Recognition of a DUF1259 protein by an antibody Fv

An aspartate at the start of a helix marked the site on the target, a DUF1259 domain-containing protein from Bacillaceae. In the starting Fv, the heavy chain (HC) met this charge with an arginine and a tyrosine, and also reached both ends of the target chain. The light chain (LC) covered a neighboring, largely nonpolar helical surface.

Target sequence: MPRDIEVAVQGRPFKSETDMEIHFEAFHEDGTALNHAEIVLLPDEIPAFTLALGKNDIPISALHNHWLSAEPPIKYLHVQTVEKPESFAKRLAEALKVLRT

Starting Fv: VH: EVQLQESGPSLVKPSQTLSLTCSVTGDSTRYYRTSWIRKFPGNKLEYMGYIRYSGSTYYHPSLKSRISITRDTSKNQYYLQLNSVTTEDTATYYCARRKLDYWGQGTSVTVSS VL: DIVLTQSPATLSVTPGDSVSLSCRASQSIGFFLHWYQQKSHESPRLLIKYAQLSMSGIPSRFSGSGSGTDFTLSINSVETEDFGMYFCQQSETEPHTFGGGTKLEIK

All structures and outcomes here were computed, and none was measured in an assay. Numbering runs sequentially along each chain rather than by an antibody convention. Binder residues carry HC or LC, and all others belong to the target. Each design was made from, and compared with, the best one so far, called the template.

1. With HC Tyr32Leu and LC Leu53Thr in place, the Fv was predicted to bind far worse, and the starting template stayed. HC Tyr32 had hydrogen-bonded to target Asp44, while LC Leu53 had rested on Pro47, Ala48 and Leu51. Leucine has no hydroxyl for that bond, and threonine offers less nonpolar surface than leucine. Either could have mattered, but the new complex could not be modelled reliably.

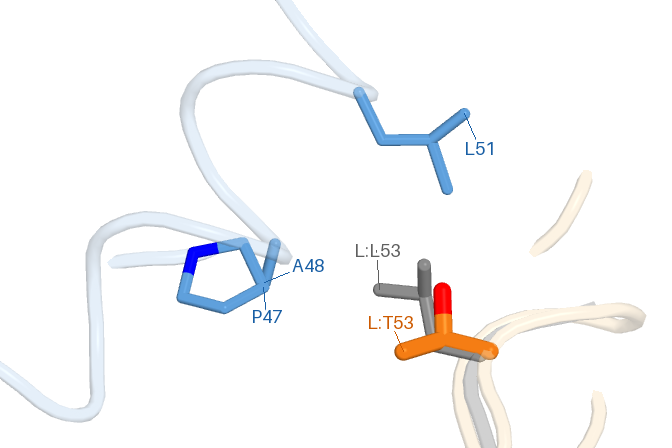
LC Leu53Thr is overlaid on the template's pose beside target Pro47, Ala48 and Leu51, with the old side chain gray, the new one orange and target residues blue. The close-ups each come from a single predicted structure, whose polar contacts are dashed; only those that persist from model to model count as bonds in the text.

2. The changes HC Tyr31His and LC Leu53Tyr greatly weakened predicted affinity and were dropped. HC Tyr31 had lain against target Ile5 and Leu42, and LC Leu53 against the patch around Ala48. No dependable pose emerged. Histidine may have been too polar for its aliphatic neighbors, or tyrosine too bulky for the leucine's place.

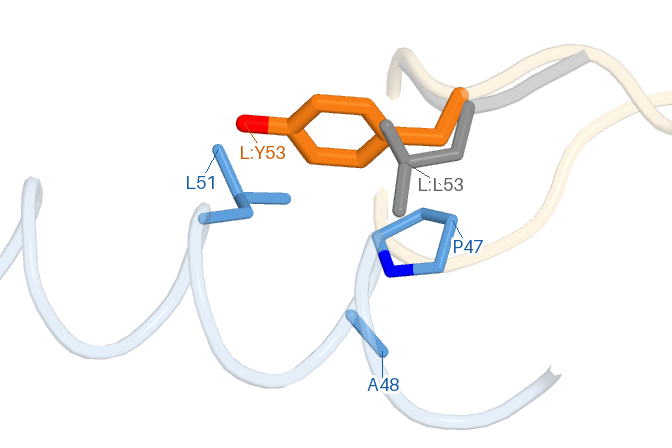
LC Leu53Tyr is overlaid on the template's pose beside target Pro47, Ala48 and Leu51.

3. For the design with HC Arg30Lys, Arg33Tyr, Tyr53His and Ser54Arg, computed binding was about level with the template, which was retained. HC Lys30 lost the arginine's salt bridge to target Glu6, and HC Tyr33 leaned on Asp4 instead of bonding to the Thr101 backbone. HC His53 kept a hydrogen bond to Glu6, while HC Arg54 added a salt bridge to Asp4 and a bond to the Arg3 backbone. Gains and losses along this acidic segment apparently cancelled.

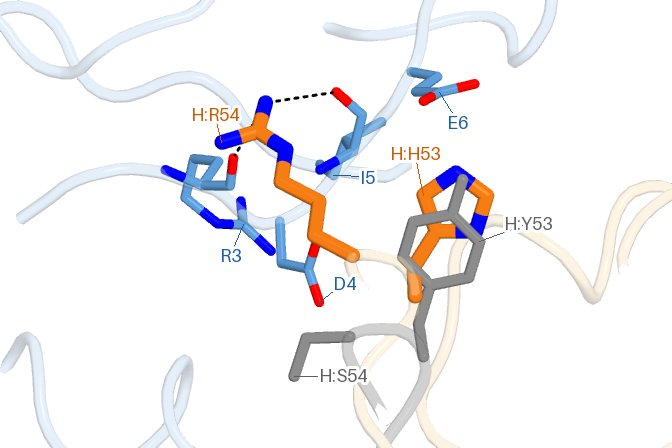
HC Ser54Arg and Tyr53His are shown with target Arg3, Asp4, Ile5 and Glu6.

4. With HC Tyr31Ser, HC Arg33Glu and LC Tyr50Phe, the Fv was predicted to bind better and became the template. HC Ser31 gave up the packing on target Ile5 and Leu42, and HC Glu33 lost the bond to Thr101 and sat near the like-charged Asp4. Neither explained a gain. LC Phe50 covered Ala48 and Val98 as tyrosine had. The pose shifted, however: HC Lys99 left the target's C-terminal backbone to replace HC Arg98 as the partner of Asp44, and LC Lys49 bonded to the Asp44 backbone. The benefit may have come from this rearrangement.

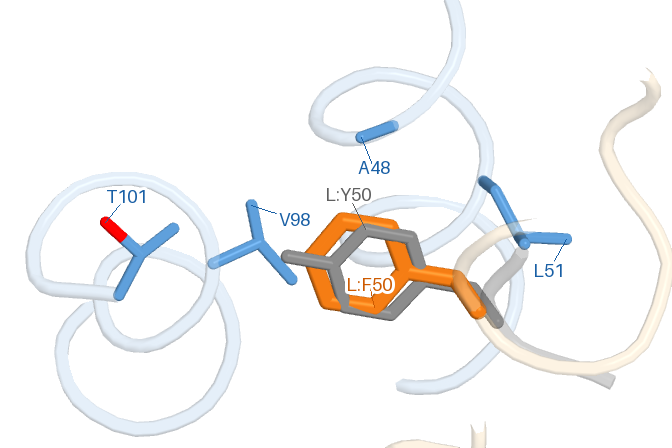
LC Tyr50Phe is shown with target Ala48, Leu51, Val98 and Thr101.

5. LC Phe32Pro and Lys49Arg sharply lowered predicted affinity and were not kept. LC Phe32 had covered target Lys97 and Val98, and the framework residue LC Lys49 had bonded to the Asp44 backbone. The new contacts were uncertain, but proline removes the aromatic face and constrains the loop, while arginine needs more room than lysine.

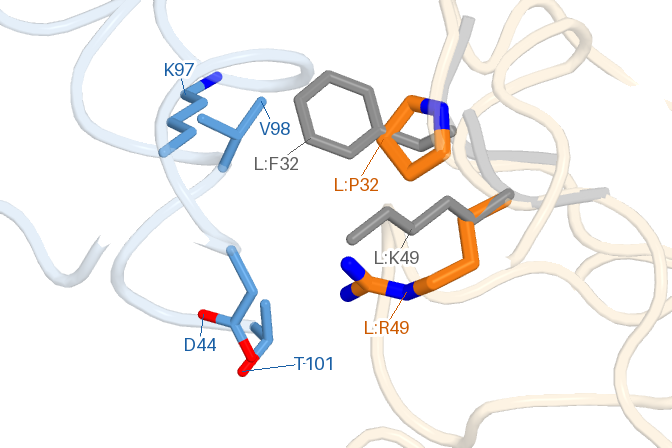
LC Phe32Pro and Lys49Arg are overlaid on the template's pose with target Asp44, Lys97, Val98 and Thr101.

6. For HC Arg30Lys with LC Phe31Leu and Glu92Asp, the computed result was a large loss relative to the template, with no trustworthy pose. HC Arg30 had paired with target Glu6, LC Phe31 had spanned Leu51, Ala52, Lys55 and Val98, and LC Glu92 had only grazed Lys97. Each change preserved charge or nonpolar character while reducing size, suggesting that reach mattered somewhere among them.

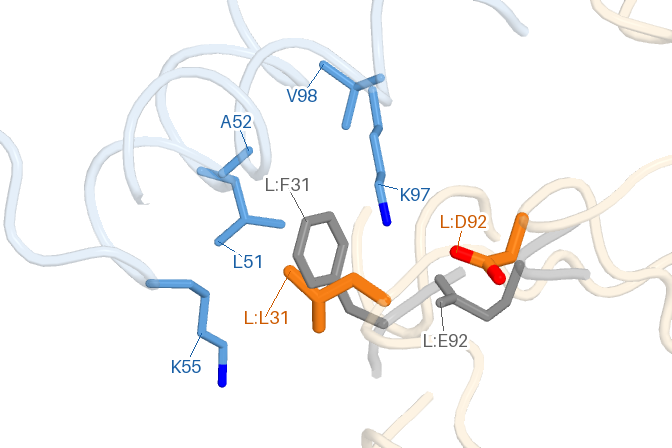
LC Phe31Leu and Glu92Asp are shown with target Leu51, Ala52, Lys55, Lys97 and Val98.

7. With HC Ser28Val, HC Tyr32Arg and LC Phe31Gln in place, the Fv was expected to bind far worse and could not be placed with confidence. HC Ser28 had merely brushed target Glu71, whereas HC Tyr32 had packed against and bonded to Glu6 in this template. Losing that tyrosine, or setting a polar amide where LC Phe31 had bridged the helices, offered plausible explanations.

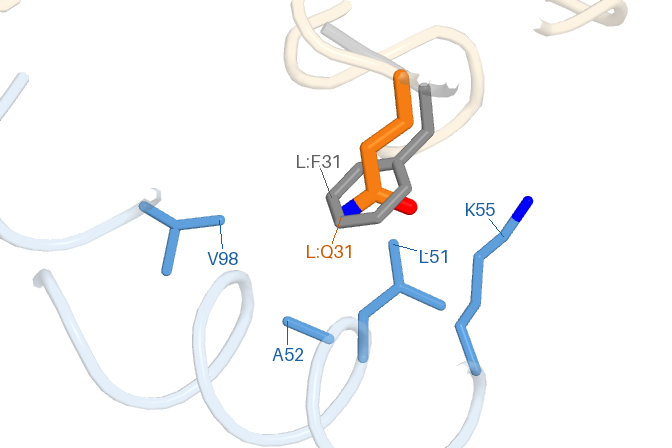
LC Phe31Gln is shown with target Leu51, Ala52, Lys55 and Val98.

8. HC Thr29Gly, Tyr32Met and Tyr53Phe, together with LC Phe50Tyr, greatly weakened modelled affinity and left the pose unresolved. The original HC residues had all lain at target Glu6, and methionine could not reproduce the hydroxyl bond of HC Tyr32. The LC change restored a tyrosine that had fitted over Ala48 and Val98 at the start, so the HC changes seemed the likelier cause.

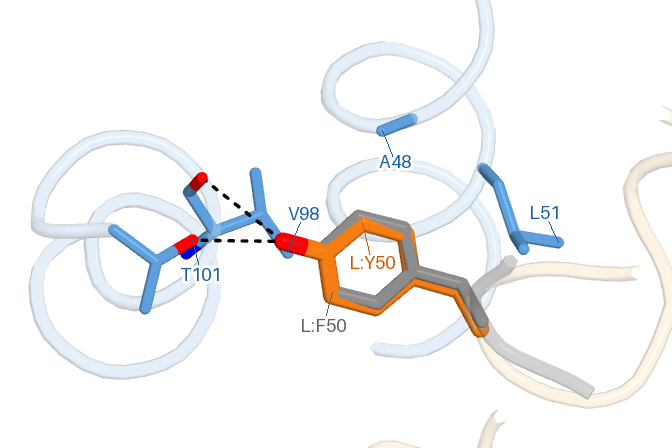
LC Phe50Tyr is shown with target Ala48, Leu51, Val98 and Thr101.

9. For HC Thr29Ile, Arg30Lys and Tyr53Asn with LC Phe32Tyr, predicted binding fell far below the template's. The HC changes altered residues gathered around target Asp4 and Glu6, including the salt-bridging arginine. The LC change added a hydroxyl to the ring over Lys97 and Val98, where burying it might have been costly. Without a reliable structure, the cause remained open.

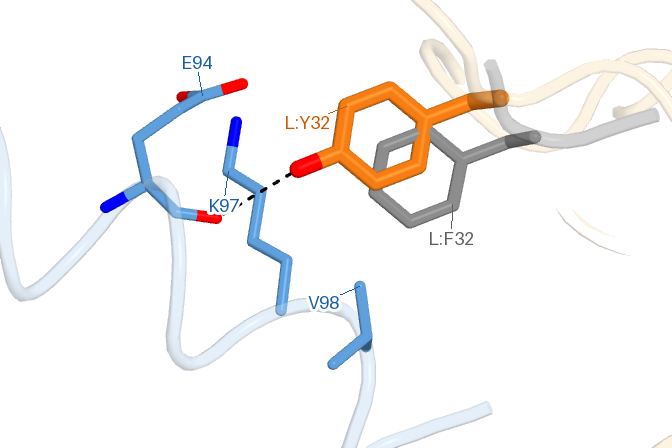
LC Phe32Tyr is shown with target Glu94, Lys97 and Val98.

10. With HC Tyr53Val and Lys99Tyr alongside LC Phe32Tyr and Leu53Trp, the Fv was predicted to bind far worse, leaving design 4 as the template. No convincing pose was found. Tyrosine could not replace the salt bridges from HC Lys99 to target Asp44 and Glu45, and valine offered less surface to Asp4 and Glu6. The larger LC side chains may also have crowded the helices.

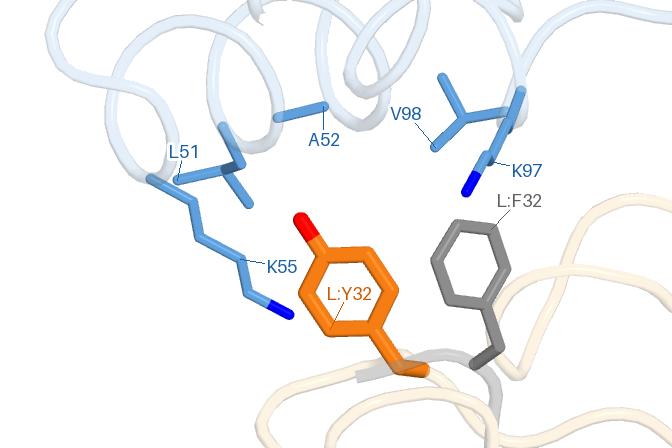
LC Phe32Tyr is shown with target Leu51, Ala52, Lys55, Lys97 and Val98.

11. HC Ser31Tyr and Tyr53Asn, with LC Gln52Glu and Ser91Asn, improved predicted affinity and were carried forward. LC Glu52 kept the glutamine's contact with target Leu51 and added a salt bridge to Lys55. LC Asn91 reached Thr101, where serine had made no lasting contact. HC Tyr31 found no steady partner, HC Asn53 only skimmed the segment that tyrosine had pressed against, and HC Arg30 lost its bridge to Glu6. Charge pairing, including a new bridge from HC Arg97 to Asp44, plausibly helped, although no change was tested alone.

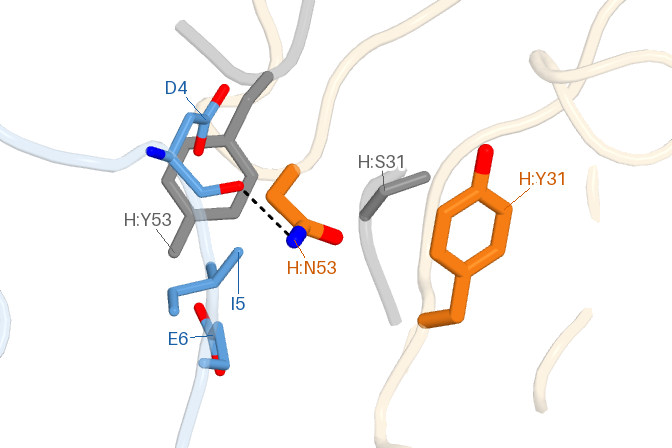
HC Tyr53Asn and Ser31Tyr are shown with target Asp4, Ile5 and Glu6.

12. For HC Thr29Val and Asp101Ala, the computed result was a gain in binding, and this design became the template. Neither new side chain held a steady target contact. HC Thr29 had touched target Pro72, while HC Asp101 had sat close to Asp44, so alanine may have relieved a repulsion between carboxylates. Elsewhere, HC Arg30 gained a backbone-to-backbone bond with Glu6 and HC Tyr31 bonded to Glu71, though HC Arg97 lost its bridge. Any benefit from either change appeared indirect.

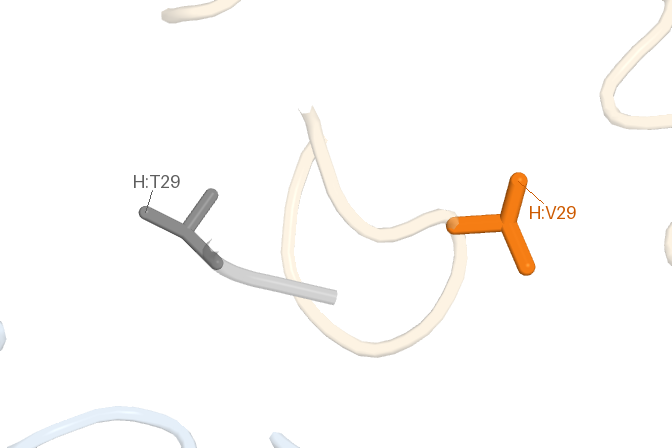
HC Thr29Val is shown with the earlier Fv laid onto the new pose and no target residue close enough to draw.

13. With HC Tyr31Thr and Asn53His in place, the Fv was expected to bind about as well, and the template stood. HC Thr31 still touched target Ile5 but no longer reached Leu42, Glu71 or Pro72. HC His53 hydrogen-bonded to Glu6, whereas asparagine had bonded to Asp4. Both positions seemed tolerant, although the contacts did not explain why the lost packing cost so little.

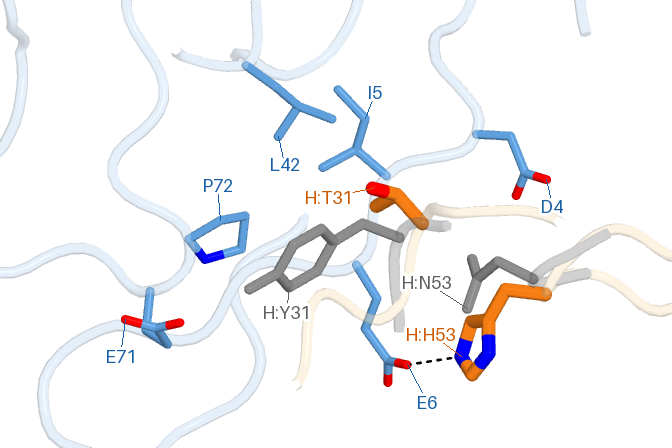
HC Tyr31Thr and Asn53His are shown with target Asp4, Ile5, Glu6, Leu42, Glu71 and Pro72.

14. HC Tyr32Asp and Ser54Asp severely weakened predicted affinity and were discarded. HC Tyr32 had rested on target Leu42 and bonded to Asp44, while the backbone of HC Ser54 had bonded to Asp4. Neither aspartate kept a stable contact, and the Fv adopted a different pose. Placing acids opposite acids probably turned attraction into repulsion.

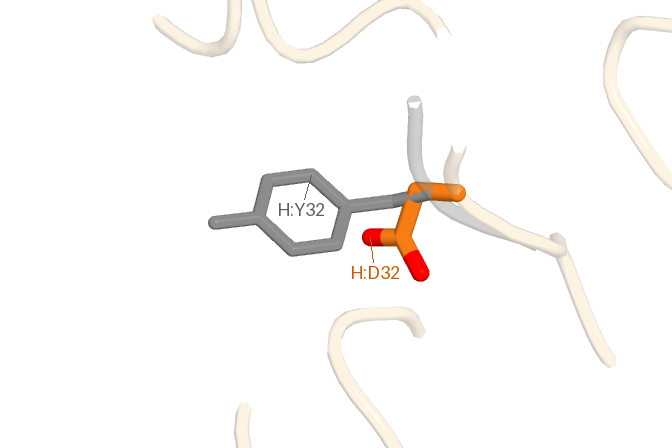
HC Tyr32Asp is shown with the earlier Fv laid onto the new pose and no target residue within drawing distance.

15. For HC Asn53Tyr and Lys99Gly, modelled binding showed a loss relative to the template. HC Tyr53 bonded to target Glu6 in place of Asp4. HC Lys99, which in this template again bonded to the backbone of Val98 and Arg100, gave way to a glycine with no lasting contact. A lysine amine suits the exposed carbonyls at a helix end, so its removal was a likely cost, though HC Arg30 and Arg52 also lost bonds to the target.

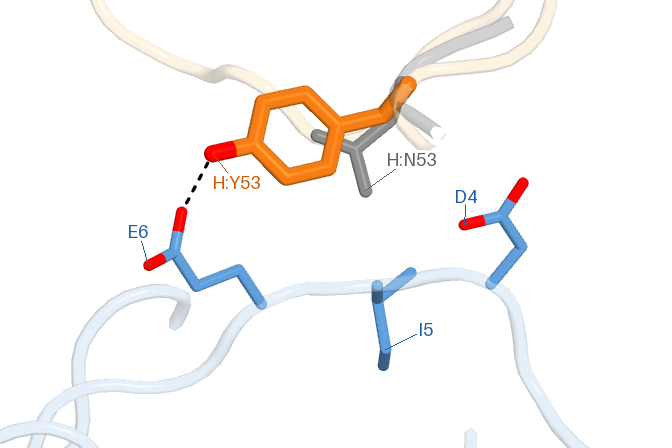
HC Asn53Tyr is shown with target Asp4, Ile5 and Glu6.

16. With LC Phe32Leu, Phe50Tyr and His96Leu, the Fv was predicted to bind worse and was set aside. LC Leu32 retained contact with target Lys97 but not Val98, and LC Leu96 lost the histidine's light touch on Thr101. LC Tyr50 kept its packing and added a bond to the Val98 backbone. That and other new polar contacts apparently failed to offset the thinner packing and the loss of HC bonds to Asp4, Glu6 and Glu71.

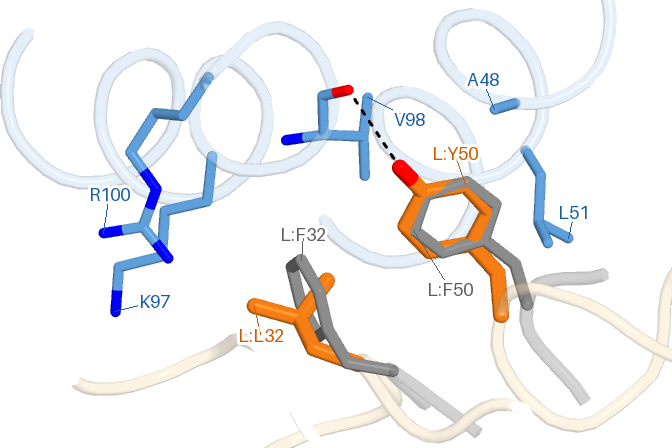
LC Phe50Tyr and Phe32Leu are shown with target Ala48, Leu51, Lys97, Val98 and Arg100.

17. HC Asn53Tyr and Lys99Gly, joined by LC His96Leu, greatly reduced computed affinity. As in design 15, HC Tyr53 engaged target Glu6 and the bonds from HC Lys99 vanished. Only LC His96Leu distinguished the two designs, so it appeared to deepen the loss in this background. The histidine had scarcely reached Thr101, but HC Tyr50 also lost contact with that residue, suggesting that the histidine helped organize its surroundings.

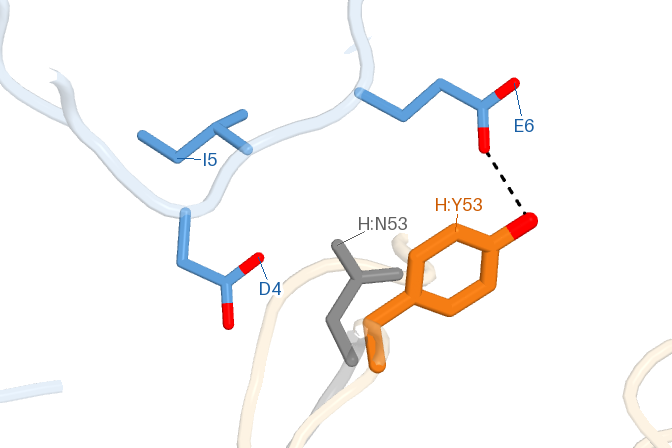
HC Asn53Tyr is drawn beside target Asp4, Ile5 and Glu6.

18. For HC Lys99Arg with LC Phe32Ile and Leu53Val, the predicted result was a large loss relative to the template. HC Arg99 exchanged the lysine's bonds for a bond to the target Leu99 backbone and a salt bridge to Glu45, but approached the like-charged Arg3. LC Ile32 and Val53 only brushed surfaces their predecessors had covered, and LC Phe31 lost contact with Leu51. Added charge pairing seemed unable to compensate for looser nonpolar packing.

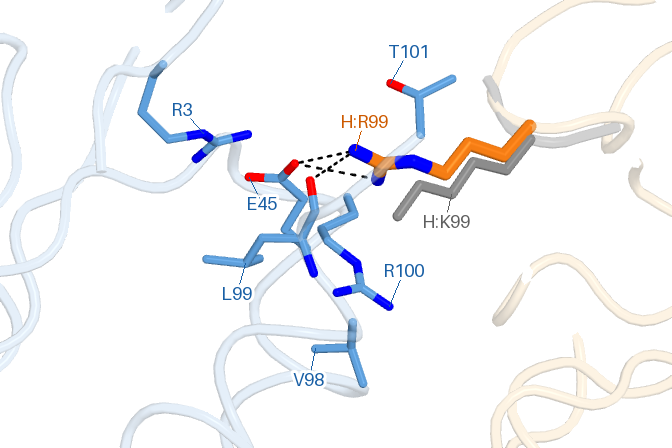
HC Lys99Arg is shown with target Arg3, Glu45, Val98, Leu99, Arg100 and Thr101.

Design 12 was the best overall. It was predicted to bind far better than the starting Fv, with moderate confidence in its modelled interface. It carried HC Thr29Val, Arg33Glu, Tyr53Asn and Asp101Ala, and LC Tyr50Phe, Gln52Glu and Ser91Asn, while HC position 31 had returned to tyrosine.

Final Fv: VH: EVQLQESGPSLVKPSQTLSLTCSVTGDSVRYYETSWIRKFPGNKLEYMGYIRNSGSTYYHPSLKSRISITRDTSKNQYYLQLNSVTTEDTATYYCARRKLAYWGQGTSVTVSS VL: DIVLTQSPATLSVTPGDSVSLSCRASQSIGFFLHWYQQKSHESPRLLIKFAELSMSGIPSRFSGSGSGTDFTLSINSVETEDFGMYFCQQNETEPHTFGGGTKLEIK

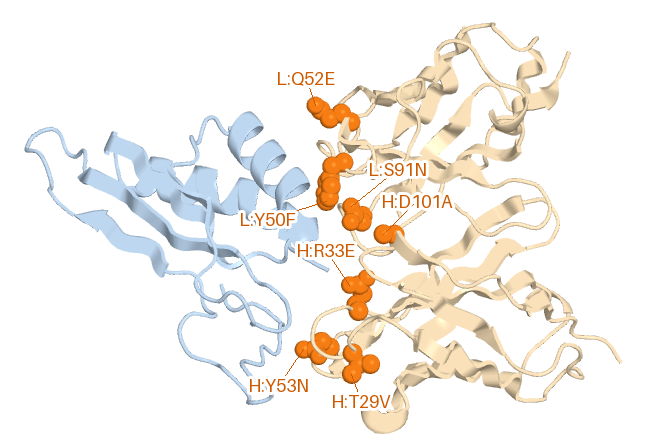
The whole final complex is shown with the target pale blue, the Fv pale orange and side chains that differ from the start as orange spheres.

The predictions favored a closely fitted nonpolar LC surface over target Ala48, Leu51 and Val98: phenyl rings at LC 31, 32 and 50, leucine at LC 53, and a glutamate at LC 52 to meet Lys55 at the rim. Around target Asp44 they favored donors and positive charge, supplied by HC Tyr32, HC Arg98 and LC Lys49, with a small neutral residue at HC 101. The target's C-terminal end was best served by HC Lys99 on its backbone and HC Tyr50 and Arg52 at Thr101, with LC His96 nearby. HC 31 and 53 allowed more variety.

The predictions disfavored designs that resized LC Phe31, Phe32 or Leu53, replaced HC Tyr32 or Lys99, or put acids at HC 32 and 54, opposite target Asp44 and Asp4. Because the changes always came in groups, these preferences were inferred from combinations and remained less certain for any single residue.